Client: What surface of the target does this binder cover?

Consultant: A mostly helical patch on the core-binding domain of the tyrosine recombinase XerD from Neisseria meningitidis, where aliphatic side chains and tyrosines lie among charged residues. All structures and binding changes here are computational predictions, not observations.

Client: The target sequence is: MEEGLIDRLLETLWLDRRLNQNTLNGYRRDLEKIARRLSQSGRMLKDADEADLAAAVYVDGEQRSSQARALSACKRLYIWME

The starting minibinder, 63 residues long, is: MRRRRRVRLSPEERRRVREEAGAEAERLMRRLGLDPGLVNDEFRYFLYWLRHGIRYDPDFEDQ

How do they meet?

Consultant: The binder's second helix lies against target residues including Glu50, Leu71, Lys75 and Tyr78. Its first helix and the following loop reach the target's Glu50, Ala51, Tyr58 and Arg64.

Client: What do the binder mutations Arg6Tyr and Arg55Val do?

Consultant: Both sit in loops. Arg6 grazes target Glu82, and Arg55 forms a salt bridge with it. The mutant is predicted to bind more weakly, so the starting design remains the parent sequence. Neither replacement holds a contact, and losing the charge pair is a plausible cause.

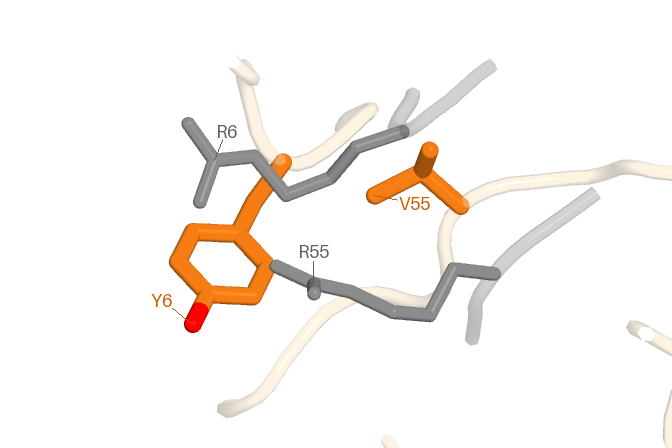
Arg55Val and Arg6Tyr, with old side chains gray and new ones orange; target residues, blue in close-ups, are too distant to appear here. Dashes in these pictures mark polar contacts in a single prediction; the text counts only contacts that most of the models share.

Client: What about Leu34Asn with Phe46Trp?

Consultant: Loop residue Leu34 brushes target Ala54, Tyr58 and Asp60. Phe46, in the second helix, nestles among target Leu53, Leu71, Cys74, Lys75 and Tyr78. The pair is computed to be strongly unfavorable, with no reliable bound structure. Tryptophan may be too large for that site, though the polar asparagine could also contribute.

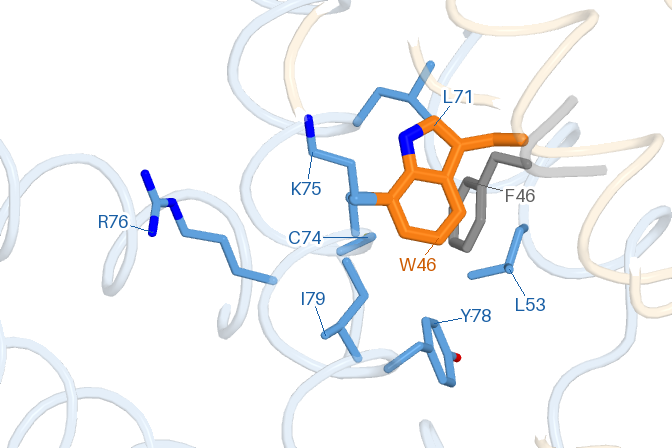
Phe46Trp among target residues including Leu53, Leu71, Cys74, Lys75 and Tyr78.

Client: And Leu47Ile with Asp57Glu?

Consultant: Leu47, in the second helix, rests against target Glu50, while loop residue Asp57 has no lasting contact. This mutant is predicted to bind slightly more tightly and becomes the parent sequence. Ile47 still meets Glu50, Glu57 stays free, and binder Glu42 gains contacts with target Leu71 and Ser72. The helix may settle a little differently, but neither mutation can be singled out.

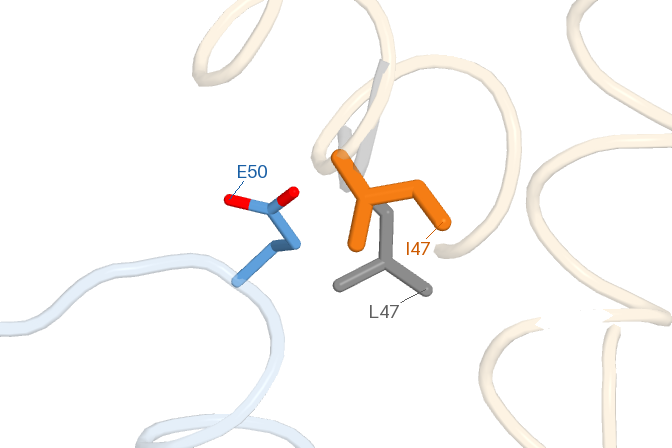
Leu47Ile beside target Glu50.

Client: How do Val39Ala and Asp59Met fare?

Consultant: In the parent sequence, neither Val39 in the loop nor Asp59 in the third helix steadily touches the target. Predicted binding is about the same, so neither mutation is kept. Ala39 skims target Tyr58 and Met59 makes a backbone hydrogen bond with target Lys75, but losses elsewhere may offset these.

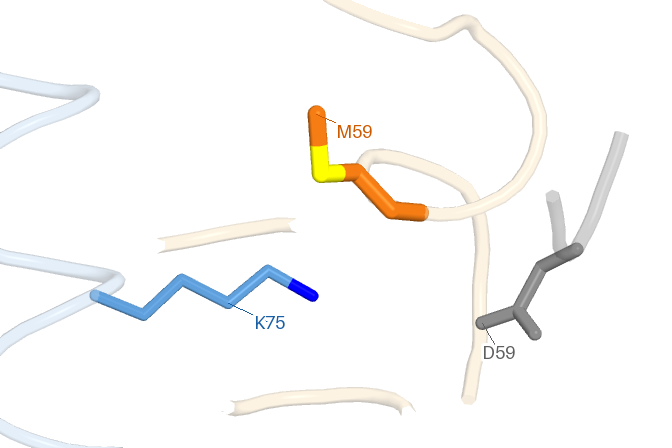
Asp59Met near target Lys75.

Client: What happens with Gly22Ala, Glu26Arg, Phe43Met and Trp49His?

Consultant: The first two are first-helix positions outside the interface. In the second helix, Phe43 contacts target Ala54, Tyr58 and Leu71, while Trp49 covers target Tyr78, Ile79 and Glu82, hydrogen-bonding to the last. The mutant is predicted to bind far more weakly and cannot be placed with confidence. Shrinking two large aromatics probably removes important packing, though the effects are not separated.

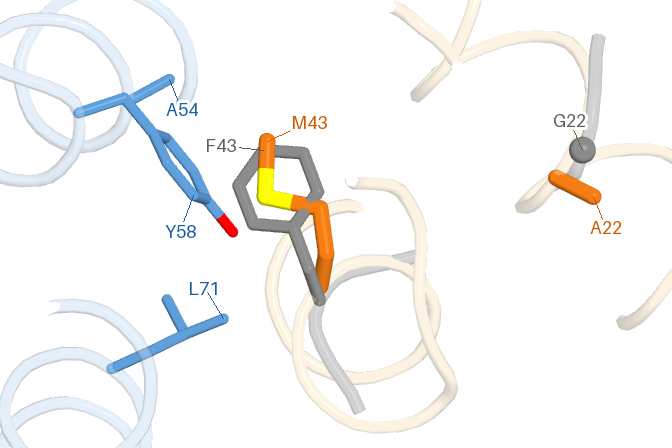
Phe43Met and Gly22Ala, with target Ala54, Tyr58 and Leu71.

Client: And Leu34Ile with Tyr45Phe?

Consultant: Leu34 lightly touches target Ala54 and Tyr58, and Tyr45, in the second helix, has no stable partner. The pair is computed to be roughly neutral, and the parent sequence stands. Ile34 packs against Tyr58 and Phe45 stays free, while binder Glu42 loses its hydrogen bond to target Ser72, perhaps part of an even trade.

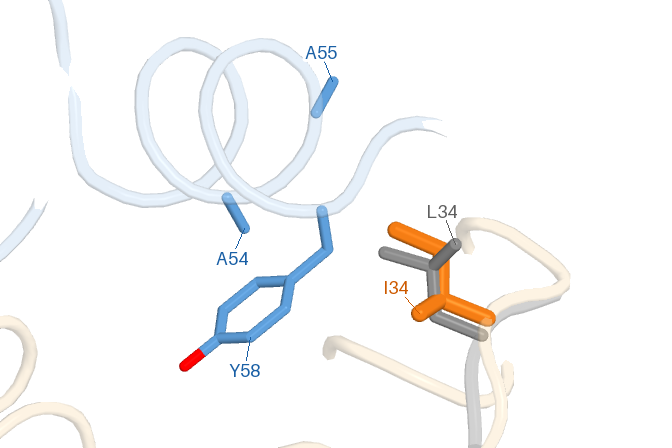
Leu34Ile beside target Ala54, Ala55 and Tyr58.

Client: What about Arg2Lys, Leu34Ile, Glu42Ser and Ile47Ala?

Consultant: Arg2, near the N-terminus, is unengaged, Leu34 has those same light contacts, and Ile47 meets target Glu50. Glu42, in the second helix, lies against target Leu71, hydrogen-bonds to Ser72 and forms a salt bridge with Lys75. The combination is predicted to bind more tightly, and all four mutations carry forward. Ile34 now packs against target Ala54 and Tyr58, Ala47 retains the Glu50 contact, and Ser42 only grazes Leu71 and Lys75. The salt bridge thus appears dispensable. Smaller side chains may help the helix seat, but no single mutation earns the credit.

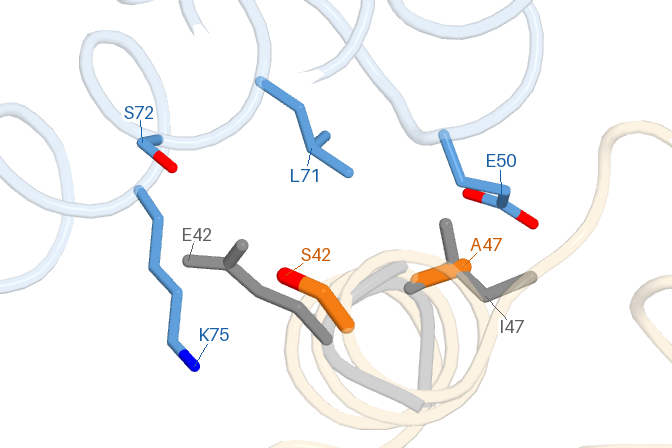
Glu42Ser and Ile47Ala, with target Glu50, Leu71, Ser72 and Lys75.

Client: How about Ser42Arg, Arg44Tyr, Trp49Asp and Tyr56Phe?

Consultant: Ser42 skims target Leu71 and Lys75, and Trp49 covers target Tyr78, Ile79 and Glu82. Second-helix Arg44 and loop residue Tyr56 hold no contacts. This set is computed to be highly unfavorable, leaving no trustworthy complex. Aspartate at 49 would strip away nonpolar surface and put negative charge near Glu82, which may explain it.

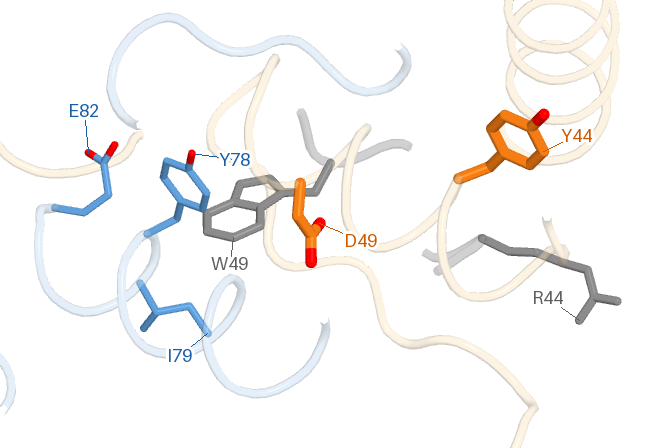
Trp49Asp and Arg44Tyr, with target Tyr78, Ile79 and Glu82.

Client: And Val39Ala with Arg44Phe?

Consultant: Neither original residue consistently reaches the target. Predicted binding is essentially unchanged, so the parent sequence stays. Phe44 remains free, and Ala39 gains packing against target Tyr58 as binder Ile34 loses it, possibly canceling any benefit.

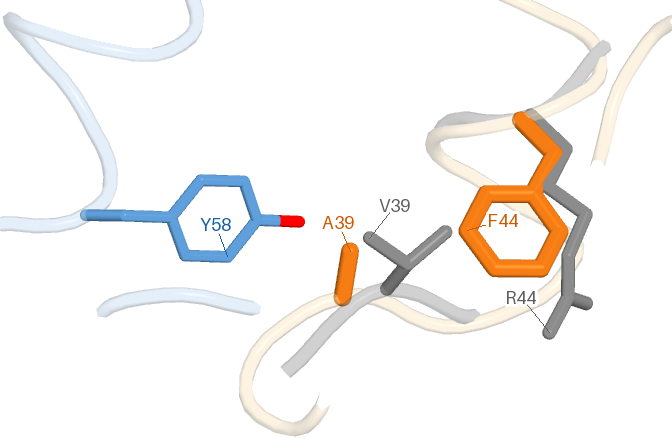
Val39Ala and Arg44Phe, with target Tyr58.

Client: What do Leu32Trp, Ser42Gln, Phe46Asp and Ala47Tyr do?

Consultant: First-helix Leu32 touches target Ala51, Ser42 brushes target Leu71 and Lys75, and Ala47 meets target Glu50. Phe46 fills the site around target Leu53, Leu71 and Tyr78. The mutant is predicted to bind much more weakly, and no dependable arrangement emerges. Burying aspartate in that nonpolar site is probably costly, and the bulkier residues at 32 and 47 may add crowding.

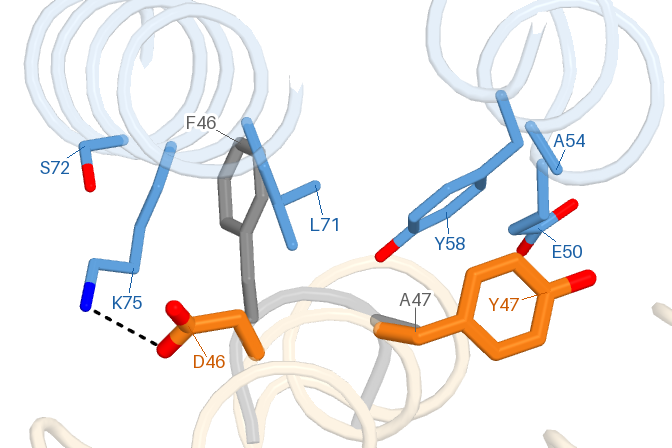
Phe46Asp and Ala47Tyr, with target residues including Glu50, Tyr58, Leu71 and Lys75.

Client: What about Glu12Ala, Ile34Leu, Ser42Arg and Trp49Gly?

Consultant: First-helix Glu12 is outside the interface. On the target, Ile34 contacts Ala54 and Tyr58, Ser42 grazes Leu71 and Lys75, and Trp49 spans Tyr78, Ile79 and Glu82. The result is computed to be very unfavorable, with the binder's position uncertain. Glycine removes the tryptophan ring and may loosen the helix, although Arg42 could also hurt.

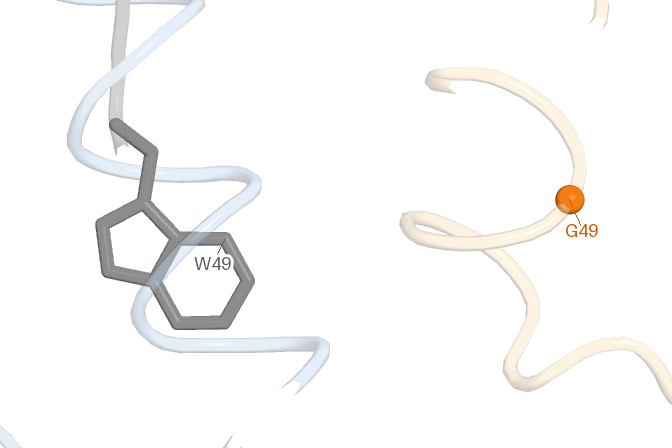
Trp49Gly, with no target residue near enough to draw.

Client: And Arg3Lys with Val39Ala?

Consultant: Both are loop positions without persistent target contacts. The pair is computed to be slightly favorable and enters the parent sequence. Neither new residue gains a steady partner, so contacts do not explain the gain.

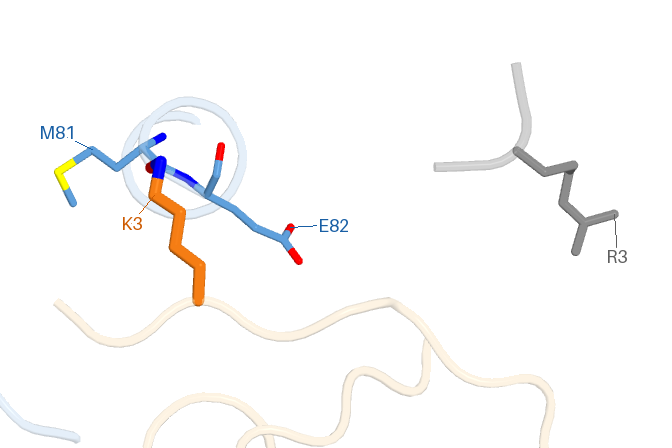
Arg3Lys, with target Met81 and Glu82.

Client: How do Glu19Ala and Tyr45Phe fare?

Consultant: Glu19, in the first helix, and Tyr45 both lack steady target contacts. The mutant is predicted to bind more weakly and is set aside. The replacements also stay free, and new salt bridges appear elsewhere, leaving the decline unexplained.

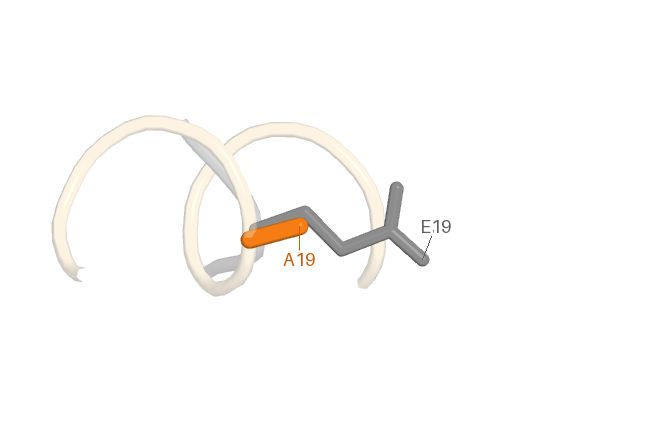
Glu19Ala, with no target residue within drawing range.

Client: What about Arg15Ala with Asp59Met?

Consultant: Neither first-helix Arg15 nor Asp59 engages the target. Together the mutations are computed to be unfavorable. Ala15 stays free and Met59 just reaches target Lys75. Binder Ile34 loses its packing with target Ala54, and binder Trp49 with target Glu82, so the cost may be indirect.

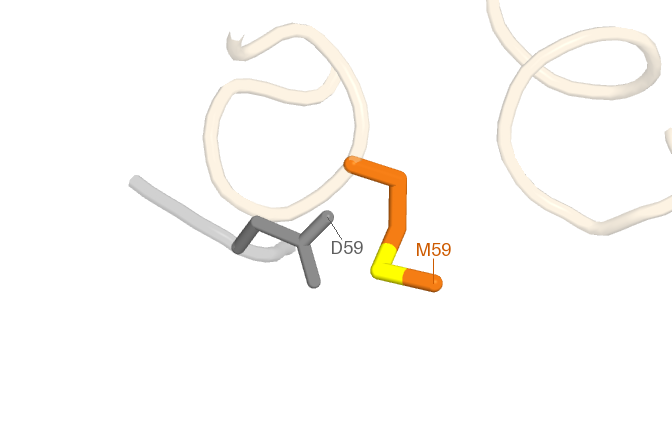
Asp59Met, with no target residue close enough to show.

Client: And Gly22Gln with Arg44Phe?

Consultant: Neither helical position has a regular target partner. This mutant is predicted to bind more weakly than the parent sequence. The new side chains make no lasting contacts either. Binder Trp49 slips off target Glu82, but that also happens in neutral mutants, so the cause is unclear.

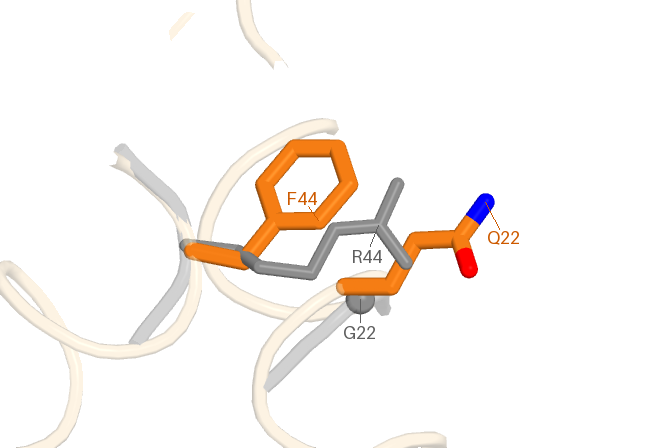
Gly22Gln and Arg44Phe, with no target residue nearby to draw.

Client: Which design is best overall?

Consultant: The one carrying Arg2Lys, Arg3Lys, Leu34Ile, Val39Ala, Glu42Ser, Leu47Ala and Asp57Glu. It is predicted to bind far more tightly than the starting design, with moderate confidence in the modeled interface.

Its sequence is: MKKRRRVRLSPEERRRVREEAGAEAERLMRRLGIDPGLANDSFRYFAYWLRHGIRYEPDFEDQ

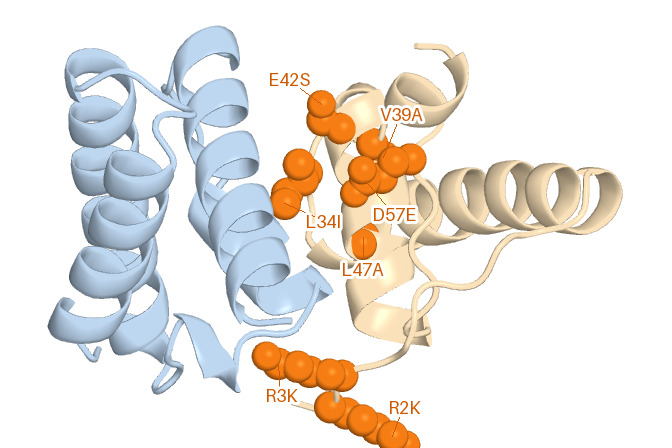
The final complex, with the target pale blue, the binder pale orange and side chains that differ from the start as orange spheres.

Client: So what does this target want from a binder?

Consultant: The predictions favor an aromatic face on the binder's second helix: Phe43 against target Ala54, Tyr58 and Leu71, Phe46 among target Leu53, Leu71, Cys74, Lys75 and Tyr78, and Trp49 over target Tyr78, Ile79 and Glu82. Around that face, they favor nonpolar binder residues such as Ile34 and Leu38 beside target Tyr58, together with small side chains at binder positions 42 and 47. They argue against replacing the three aromatics, especially with charged or tiny residues, although every such mutant carries other mutations too. They also caution against assuming that positions outside the interface can change at no cost.